Nanobody design against a host attachment protein from Alphaproteobacteria

Target, the host attachment protein or one domain of it: MLRDFADRITWVAVADGEKALILKNEDTDARPALRVLSATEIDNPPARAQGTSRPGRMNDGRAGGARKSSFDETDFHRLAETQFARELSARLNRAALCDAFDRLIIIAPPATLGELRLHYHTELKSRLTAEIDKDLTGSPVEDIERHVASALAAAG

Starting nanobody, numbered sequentially along the chain: QVQLVESGGGLVQAGGSLRLSCAASGFTVSSSGMHWYRQAPGKEREWVAAISSNGGSTHYADSVKGRFTISRDNAKNTVYLQMNSLKPEDTAVYYCNVLGLDGGPGLTDYWGQGTQVTVSS

This is the structural model for those sequences.
């Protein structure tokens, strides 16, 4: 029975491919008050930022090098986002396995959610209350709280 | 600074037992949840066991349930993994881990150097 405790611990993870906030609800489901537990961010600039200074691999383009360099830069950027999502899932899994929260809400764009889902442990999945496919990493906490209140109400 | 040091690994025949230790410094093991992981050659690191910060719950990977027991000794600031009925597929480097959430040293993963466990058939 999900609804017999007012003291359930609810965490909210808000992420995209480069940034994540982990927050804890300090108030009720209807009026959440989120406190930031963690803020992480990776430095994932476009790979071309260093391309003109690399000797022997500069984007000269003559023998298809420009096309290869452009492909390599795209691959590294996506790999970093994939690794970030994998690491975020791993941290949330470890927290679930240590009973740090009873319920989890994840708010992230579809690509980030897709990558996170590949790595959910069963203890995280059993506590996953909602996934919201939005990028709210730049949003005021009040906006995040509104989305959380709506998600908790729908879960019931 | 946070440090984790694993010990107790070695060579053991199938069916045997080992107890691994993870000595912690720079934080108190009762303030954070603790994990054991392992990594076999050519495989990704896999989760093995967890103990909650209050010690009230433990969890185990299906592959080790009923054979392995995680525990801790707060006076020694040490977490243990008792491994019984060992199988060749348990061969791996075993690592302990703390994630600094809520009362830990921040949200940084800390890992030990690992201890080798080799189970011969």
């Amino acid at each position: 029975m999900l609804r017999d405790f007012a003291d359930r611990i609810t965490w909210v993870a808000v992420a995209d491919g480069e940034k994540a906030l982990i927050l804890k609800n300090e108030d009720t489901d209807a009026r959440p008050a989120l406190r930031v537990l963690s803020a992480t961010e990776i430095d994932n600039p476009p790979a071309r930022a260093q391309g003109t200074s690399r000797p022997g691999r500069m984007n000269d383009g003559r023998a298809g090098g420009a096309r290869k360099s452009s492909f390599d830069e795209t691959d590294f950027h996506r790999l970093a986002e994939t690794q970030f999502a994998r690491e975020l899932s791993a941290r949330l899994n470890r927290a679930a396995l240590c009973d740090a929260f009873d319920r989890l809400i994840i708010i992230a764009p579809p690509a980030t959610l897709g990558e996170l889902r590949l790595h959910y442990h069963t203890e995280l999945k059993s506590r996953l209350t909602a996934e919201i496919d939005k990028d709210l990493t730049g949003s005021p906490v009040e906006d995040i709280e509104r989305h959380v209140a709506s998600a908790l109400a729908a879960a019931g | 600074q946070v440090q984790l040091v694993e010990s107790g690994g070695g060579l053991v025949q199938a069916g045997g037992s080992l107890r691994l230790s993870c000595a912690a410094s720079g934080f108190t093991v009762s303030s954070s949840g603790m994990h054991w992981y392992r990594q076999a050659p050519g495989k990704e690191r896999e989760w093995v066991a967890a103990i909650s910060s209050n010690g009230g719950s433990t969890h185990y990977a299906d592959s080790v349930k009923g054979r392995f027991t995680i525990s801790r000794d707060n006076a020694k600031n040490t977490v243990y993994l008792q491994m019984n009925s060992l199988k060749p597929e348990d061969t791996a480097v075993y690592y302990c881990n703390v994630l600094g959430l809520d009362g830990g040293p921040g949200l940084t993963d800390y890992w030990g150097q690992g201890t080798q466990v080799t189970v011969s058939s």

All structures and binding effects here were computed rather than measured.

The first candidate combined G33F, L99E, D102E and L107M. In the parent sequence, G33 grazed target C98, L99 packed against target R91, L107 rested on target S38, and D102 had no stable contact. Once these substitutions were introduced, the nanobody became a much weaker predicted binder. It had no reliable pose, and no single substitution could be blamed.

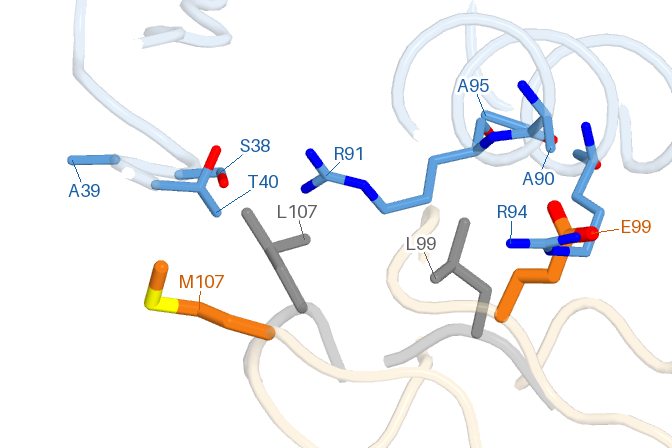
L107M and L99E overlaid on the parent pose near target S38, R91 and R94, with old side chains gray, new ones orange and target residues blue. Dashes in these pictures mark polar contacts in a single prediction; the text counts only contacts that most of the models share.

G33W, H59Y, L101Y and L107Q were also tried on the starting sequence. Besides the G33 and L107 contacts, these involved H59, which lay against target L97 and E123, and L101, which brushed target W11 and R91. Together they greatly weakened predicted binding. The complex could not be modelled with confidence, perhaps because the new aromatic rings needed more room than the interface offered.

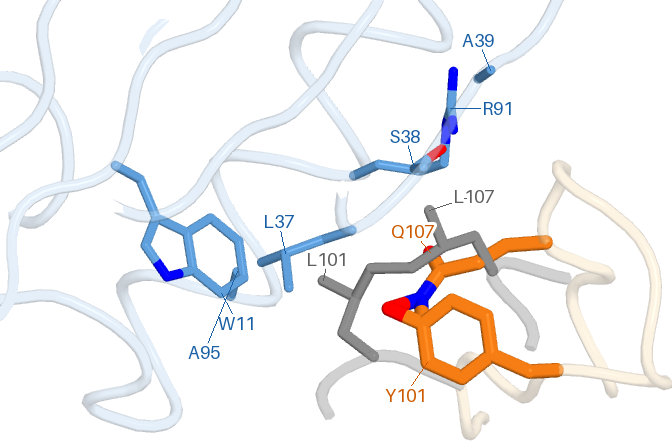
L107Q and L101Y overlaid on the parent pose near target W11, S38 and R91.

H35W changed a CDR1 histidine that hydrogen-bonded to the backbone of target R94 and packed against R94, L97 and C98. With H35W, the binder was predicted to grip the target far worse. No dependable pose emerged, suggesting that the larger indole did not fit where histidine sat against the target helix.

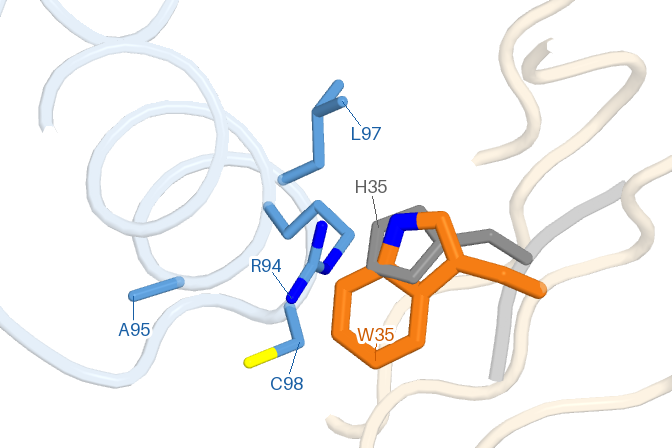
H35W with target R94, L97 and C98.

The next candidate carried G33H, S53R, L99I and D109A. G33 and S53 had only skimmed target C98, L99 had packed on target R91, and D109 had formed a salt bridge with target R94. Per the model, the set probably lowered affinity sharply. Its placement was uncertain. Alanine cannot keep a salt bridge, but the other substitutions may have mattered as much.

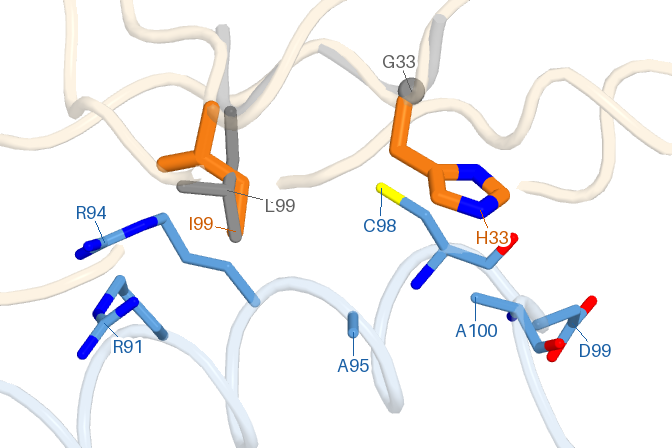
L99I and G33H overlaid on the parent pose near target R91, R94 and C98.

H35T, S57R, D102Y and D109W replaced the histidine and aspartate that held target R94, the serine hydrogen-bonded to target D99, and the non-contacting D102. Of the two, the parent sequence and this candidate, the better predicted binder was the parent by far. The candidate found no convincing pose, possibly because both partners of target R94 changed at once.

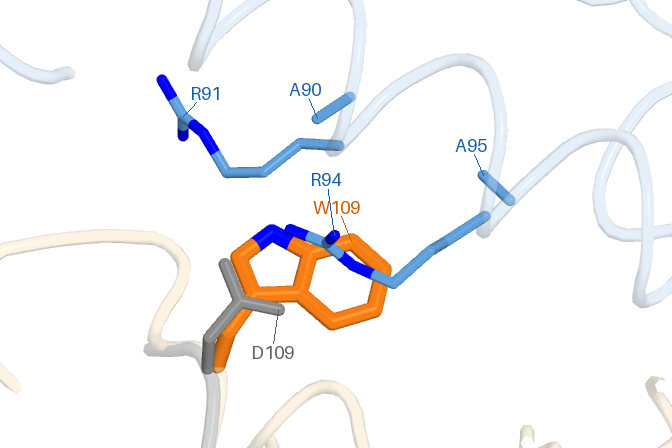
D109W overlaid on the parent pose near target R91 and R94.

Another candidate joined I51Y, L99I, L101I and D109K. I51 had lightly touched target C98, the leucines had lain by target R91, and D109 had paired with target R94. Once these were introduced, the binder became far weaker in the prediction. No pose was trustworthy. A lysine facing arginine could turn attraction into repulsion, though D109K was not tested alone.

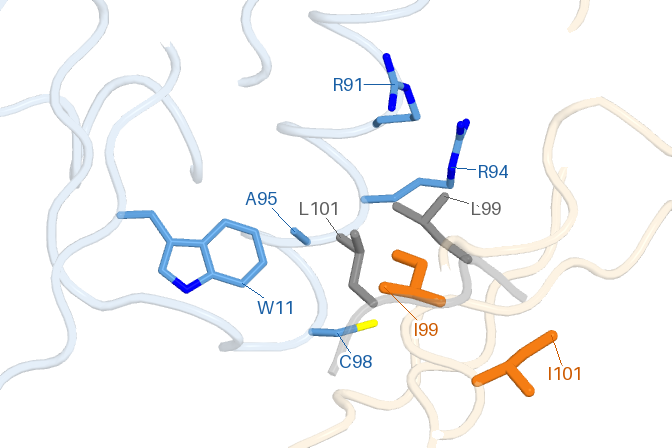
L99I and L101I overlaid on the parent pose near target W11, R91 and A95.

S52L altered a small polar residue in CDR2 that packed on target C98. This substitution in the binder severely weakened computed binding. The model could not settle on a pose. Leucine's branched, nonpolar side chain may have been ill suited to a site next to the charged target D99.

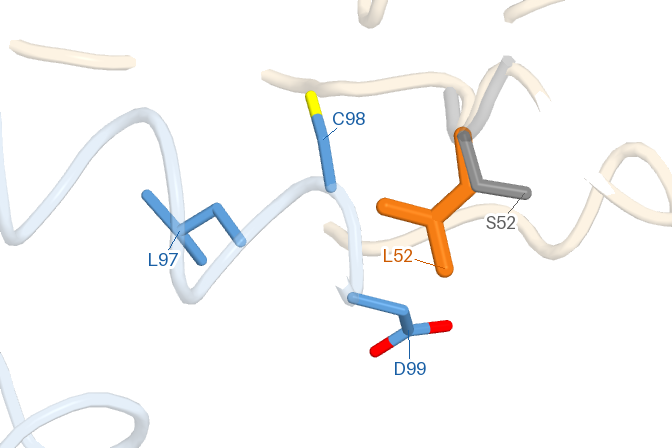
S52L overlaid on the parent pose near target L97, C98 and D99.

H35Y, H59R, L99A and D102G came next. H35 had sat against target R94, L97 and C98, H59 against target L97 and E123, and L99 against target R91, while D102 lacked a steady partner. With these substitutions, the binder was expected to grip much worse. Its pose was unreliable. Losing both histidines around target L97 was a plausible cause, but not an isolated one.

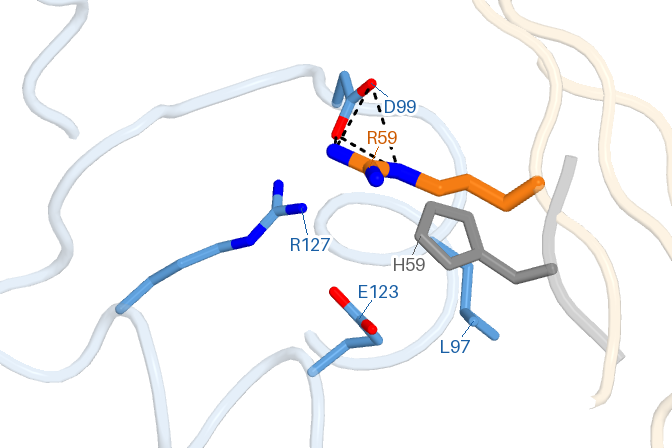
H59R with target L97, D99, E123 and R127.

S52N put an amide in place of the serine that lay against target C98. Per the model, S52N probably boosted affinity for the target. N52 kept the C98 contact and also packed against and hydrogen-bonded to target D99. Asparagine is close to leucine in size, so its ability to donate a hydrogen bond likely made the difference. CDR3 contacts shifted too: L99 left target R91, while L107 packed on that arginine and made a backbone-to-backbone hydrogen bond with target L37. This candidate became the parent sequence.

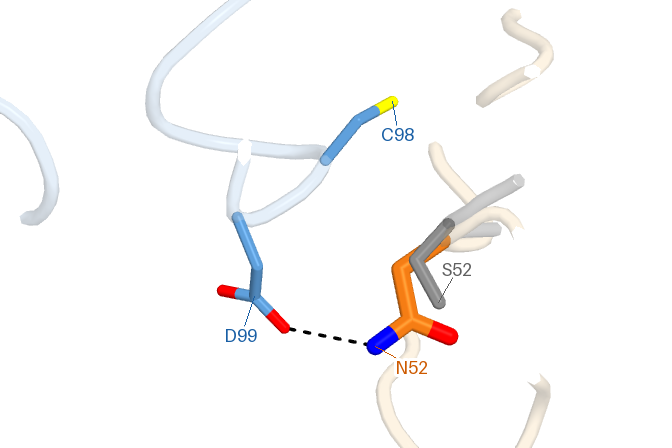
S52N with target C98 and D99.

I51L, N52V, L99M and L107Q were made on the new parent. I51 grazed target C98, N52 bonded to target D99, L99 now rested on target A95, and L107 packed against target W11, I22, S38 and R91. Between parent and candidate, the prediction strongly favored the parent. The candidate had no credible pose. Valine could not supply the side-chain hydrogen bond to target D99, which was one possible cause among several.

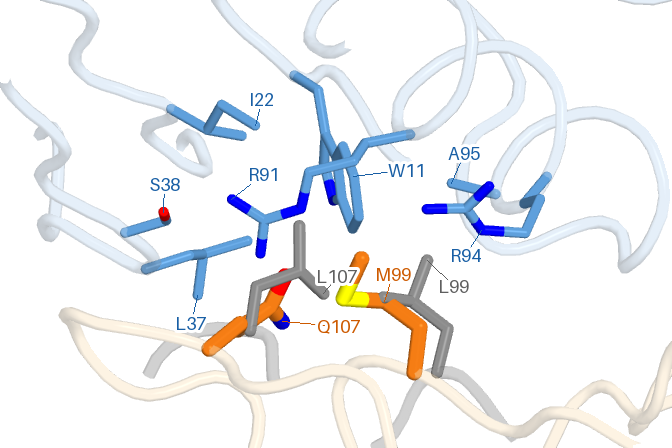
L107Q and L99M overlaid on the parent pose near target W11, I22, S38 and A95.

L107G removed the side chain from a CDR3 residue that packed on target W11, I22, S38 and R91 and made backbone hydrogen bonds to target L37 and R91. Once L107G was introduced, the binder was predicted to be neither appreciably tighter nor weaker. G107 only brushed target S38, but binder L101 picked up packing on target L37 and S38. The loop seemingly compensated, a reminder that a well-connected residue can still be dispensable. The parent sequence kept L107.

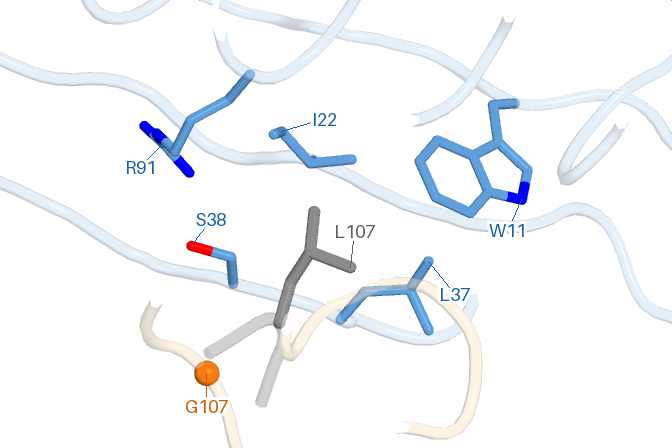
L107G with target W11, I22, L37, S38 and R91.

The following candidate combined G33V, M34V, L99E and D109N. G33 and M34 had marginal contact with target C98, L99 lay on target A95, and D109 bridged to target R91 and R94 while sitting near the like charge of target E87. These substitutions in the binder greatly weakened predicted binding. No pose was well defined. Neutralizing D109 would have given up its salt bridges, but this set could not show what that cost.

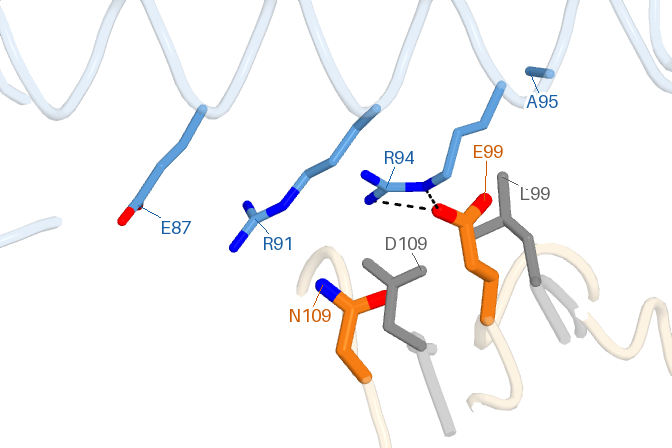
D109N and L99E with target E87, R91, R94 and A95.

S53V changed a CDR2 serine that was only just in contact with target C98. With S53V, the modelled binder gripped the target worse. V53 made no lasting contact, and binder L99 regained its packing on target R91. These small differences did not explain the loss, and the serine stayed.

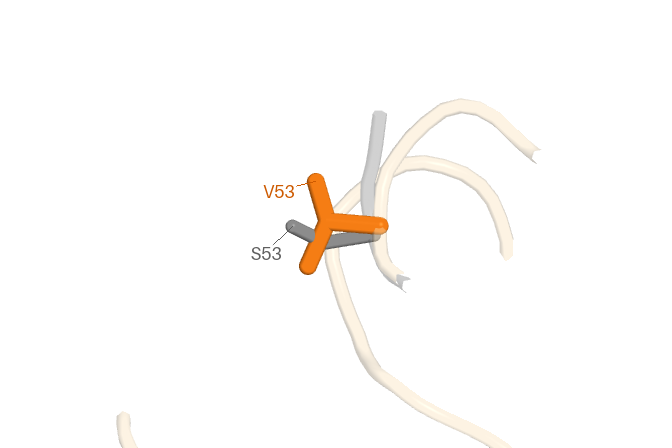
S53V, with no target residue close enough to be drawn.

M34G, N52F, S53A and G106P were tried together. M34 and S53 had skimmed target C98, N52 had packed on C98 and bonded to target D99, and G106 had brushed target L37. Per the model, the combination probably cut affinity heavily. It gave no reliable pose. Phenylalanine could not replace the amide's hydrogen bond, and removing the normally buried M34 side chain may have unsettled the nanobody's core.

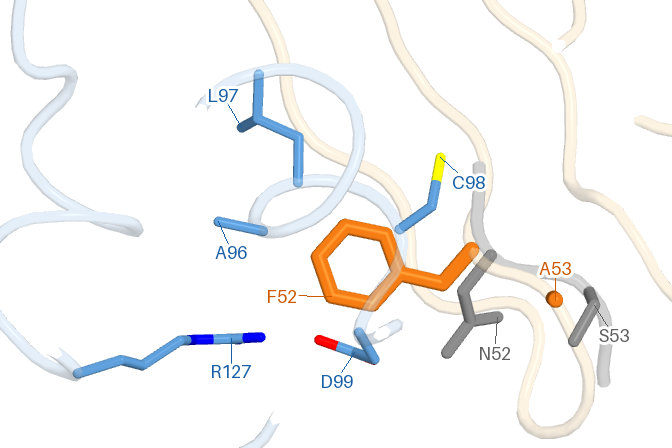
N52F and S53A overlaid on the parent pose near target L97, C98 and D99.

G33E, H35R, L101P and G103K formed another candidate. G33 had grazed target C98, H35 had held target R94, L97 and C98, L101 had packed on target W11, and G103 had no regular contact. Of the two sequences, the parent was by far the better predicted binder. The candidate could not be placed confidently. A long, positive side chain at binder position 35 may have sat badly beside target R94, though its effect was not separated.

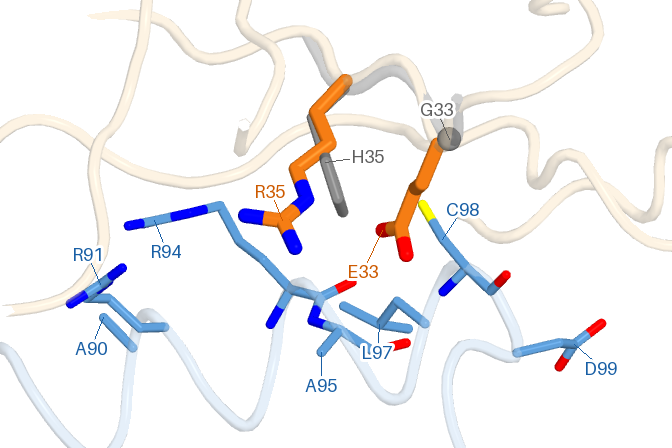
H35R and G33E overlaid on the parent pose near target R94, L97, C98 and D99.

G33V was then made alone, at the CDR1 glycine that lightly touched target C98. Once it was introduced, the nanobody became a much weaker binder in the model. No dependable pose remained. The position may have had no room for a side chain, or may have needed glycine's backbone freedom. Either would fit the poor predictions for every candidate that changed G33, and this substitution could by itself account for the earlier set containing it.

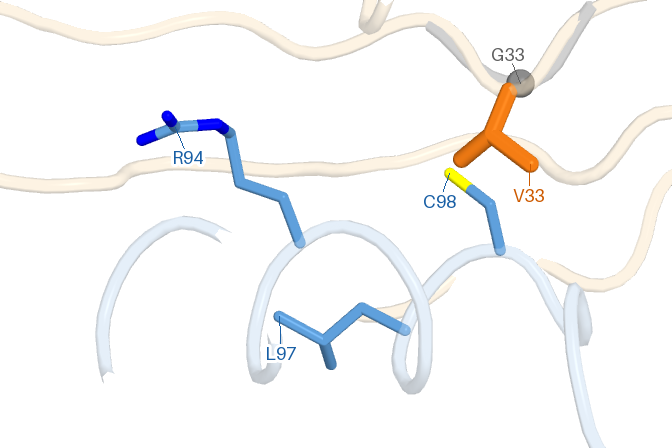
G33V overlaid on the parent pose near target R94, L97 and C98.

H35Q placed glutamine where histidine had bonded to the backbone of target R94 and packed on R94, L97 and C98. This substitution in the binder weakened predicted binding by a wide margin. Q35 kept the hydrogen bond and the packing on R94 and C98, but lost L97. Binder Y37 also lost its hydrogen bond to target R94, and L107 its packing on target R91. Taken with H35W, this suggested that the site depended on histidine's compact ring as well as its hydrogen bond.

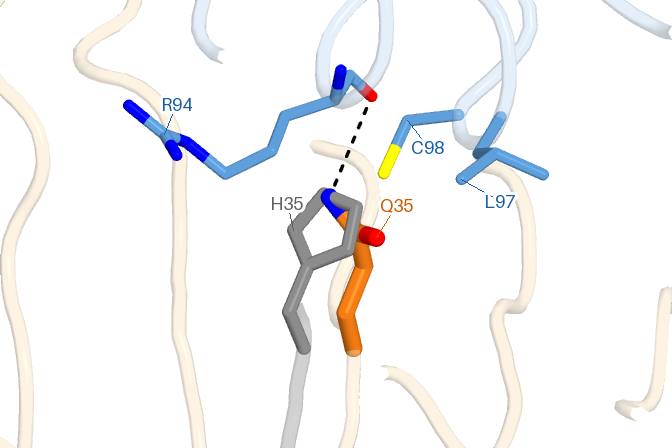
H35Q with target R94, L97 and C98.

V29I in CDR1 was combined with G100N, L101V and G104P in CDR3. Of the old residues, only L101 had a steady contact, with target W11. With these substitutions, the binder was predicted to grip the target better. V101 still packed on W11, and the others stayed out of regular contact. N52 lost its packing on target D99 but kept the hydrogen bond, and L107 lost its backbone bond to target R91. The contacts did not explain the gain. Replacing glycines may have stiffened CDR3, but no substitution could be credited individually. All were carried forward.

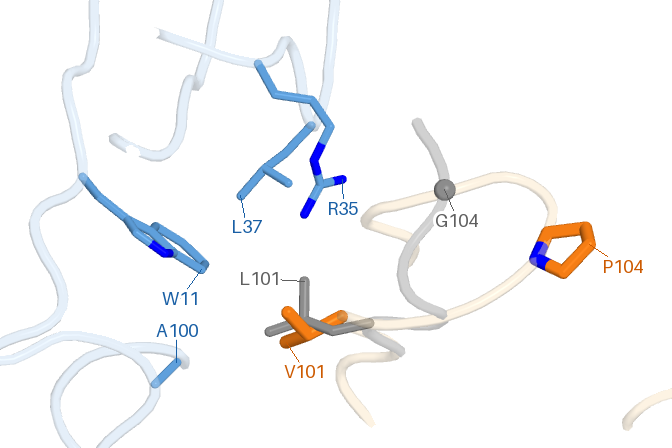
L101V and G104P with target W11, R35, L37 and A100.

That candidate was the best overall. It carried V29I, S52N, G100N, L101V and G104P, had a confidently modelled interface, and was predicted to bind far better than the starting nanobody.

Final sequence: QVQLVESGGGLVQAGGSLRLSCAASGFTISSSGMHWYRQAPGKEREWVAAINSNGGSTHYADSVKGRFTISRDNAKNTVYLQMNSLKPEDTAVYYCNVLNVDGPPGLTDYWGQGTQVTVSS

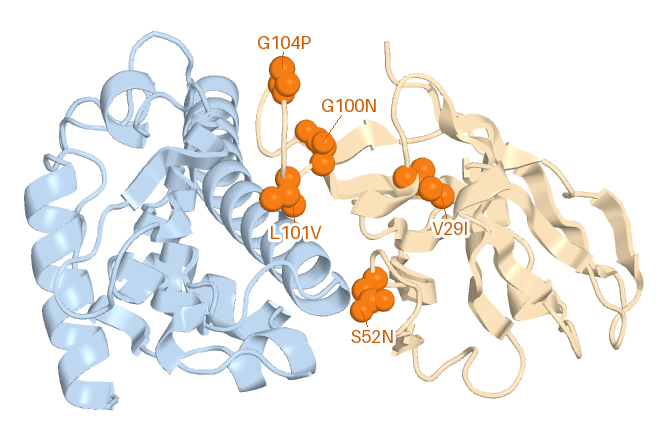
The whole final complex, with the target pale blue, the binder pale orange and side chains that differ from the start as orange spheres.

The predictions favored a close fit around target R91, R94, L97, C98 and the adjoining D99. On the binder, that meant glycine at 33, histidine at 35, a small hydrogen-bond donor at 52, with asparagine preferred, and serine over valine at 53. The final model also had Y37 bonded to target R94, W47 and H59 on target L97, L99 on target R94 and A95, and acidic residues facing target arginines: D109 with R91 and R94, and E44 with R86. None of these was changed alone, so their individual importance remained uncertain.

On the target's strands, aliphatic V101 and L107 covered W11, with L107 also reaching I22, L37 and S38, though its side chain appeared dispensable. The predictions argued most clearly against adding a side chain at binder position 33, replacing H35, or putting a bulky nonpolar residue at 52.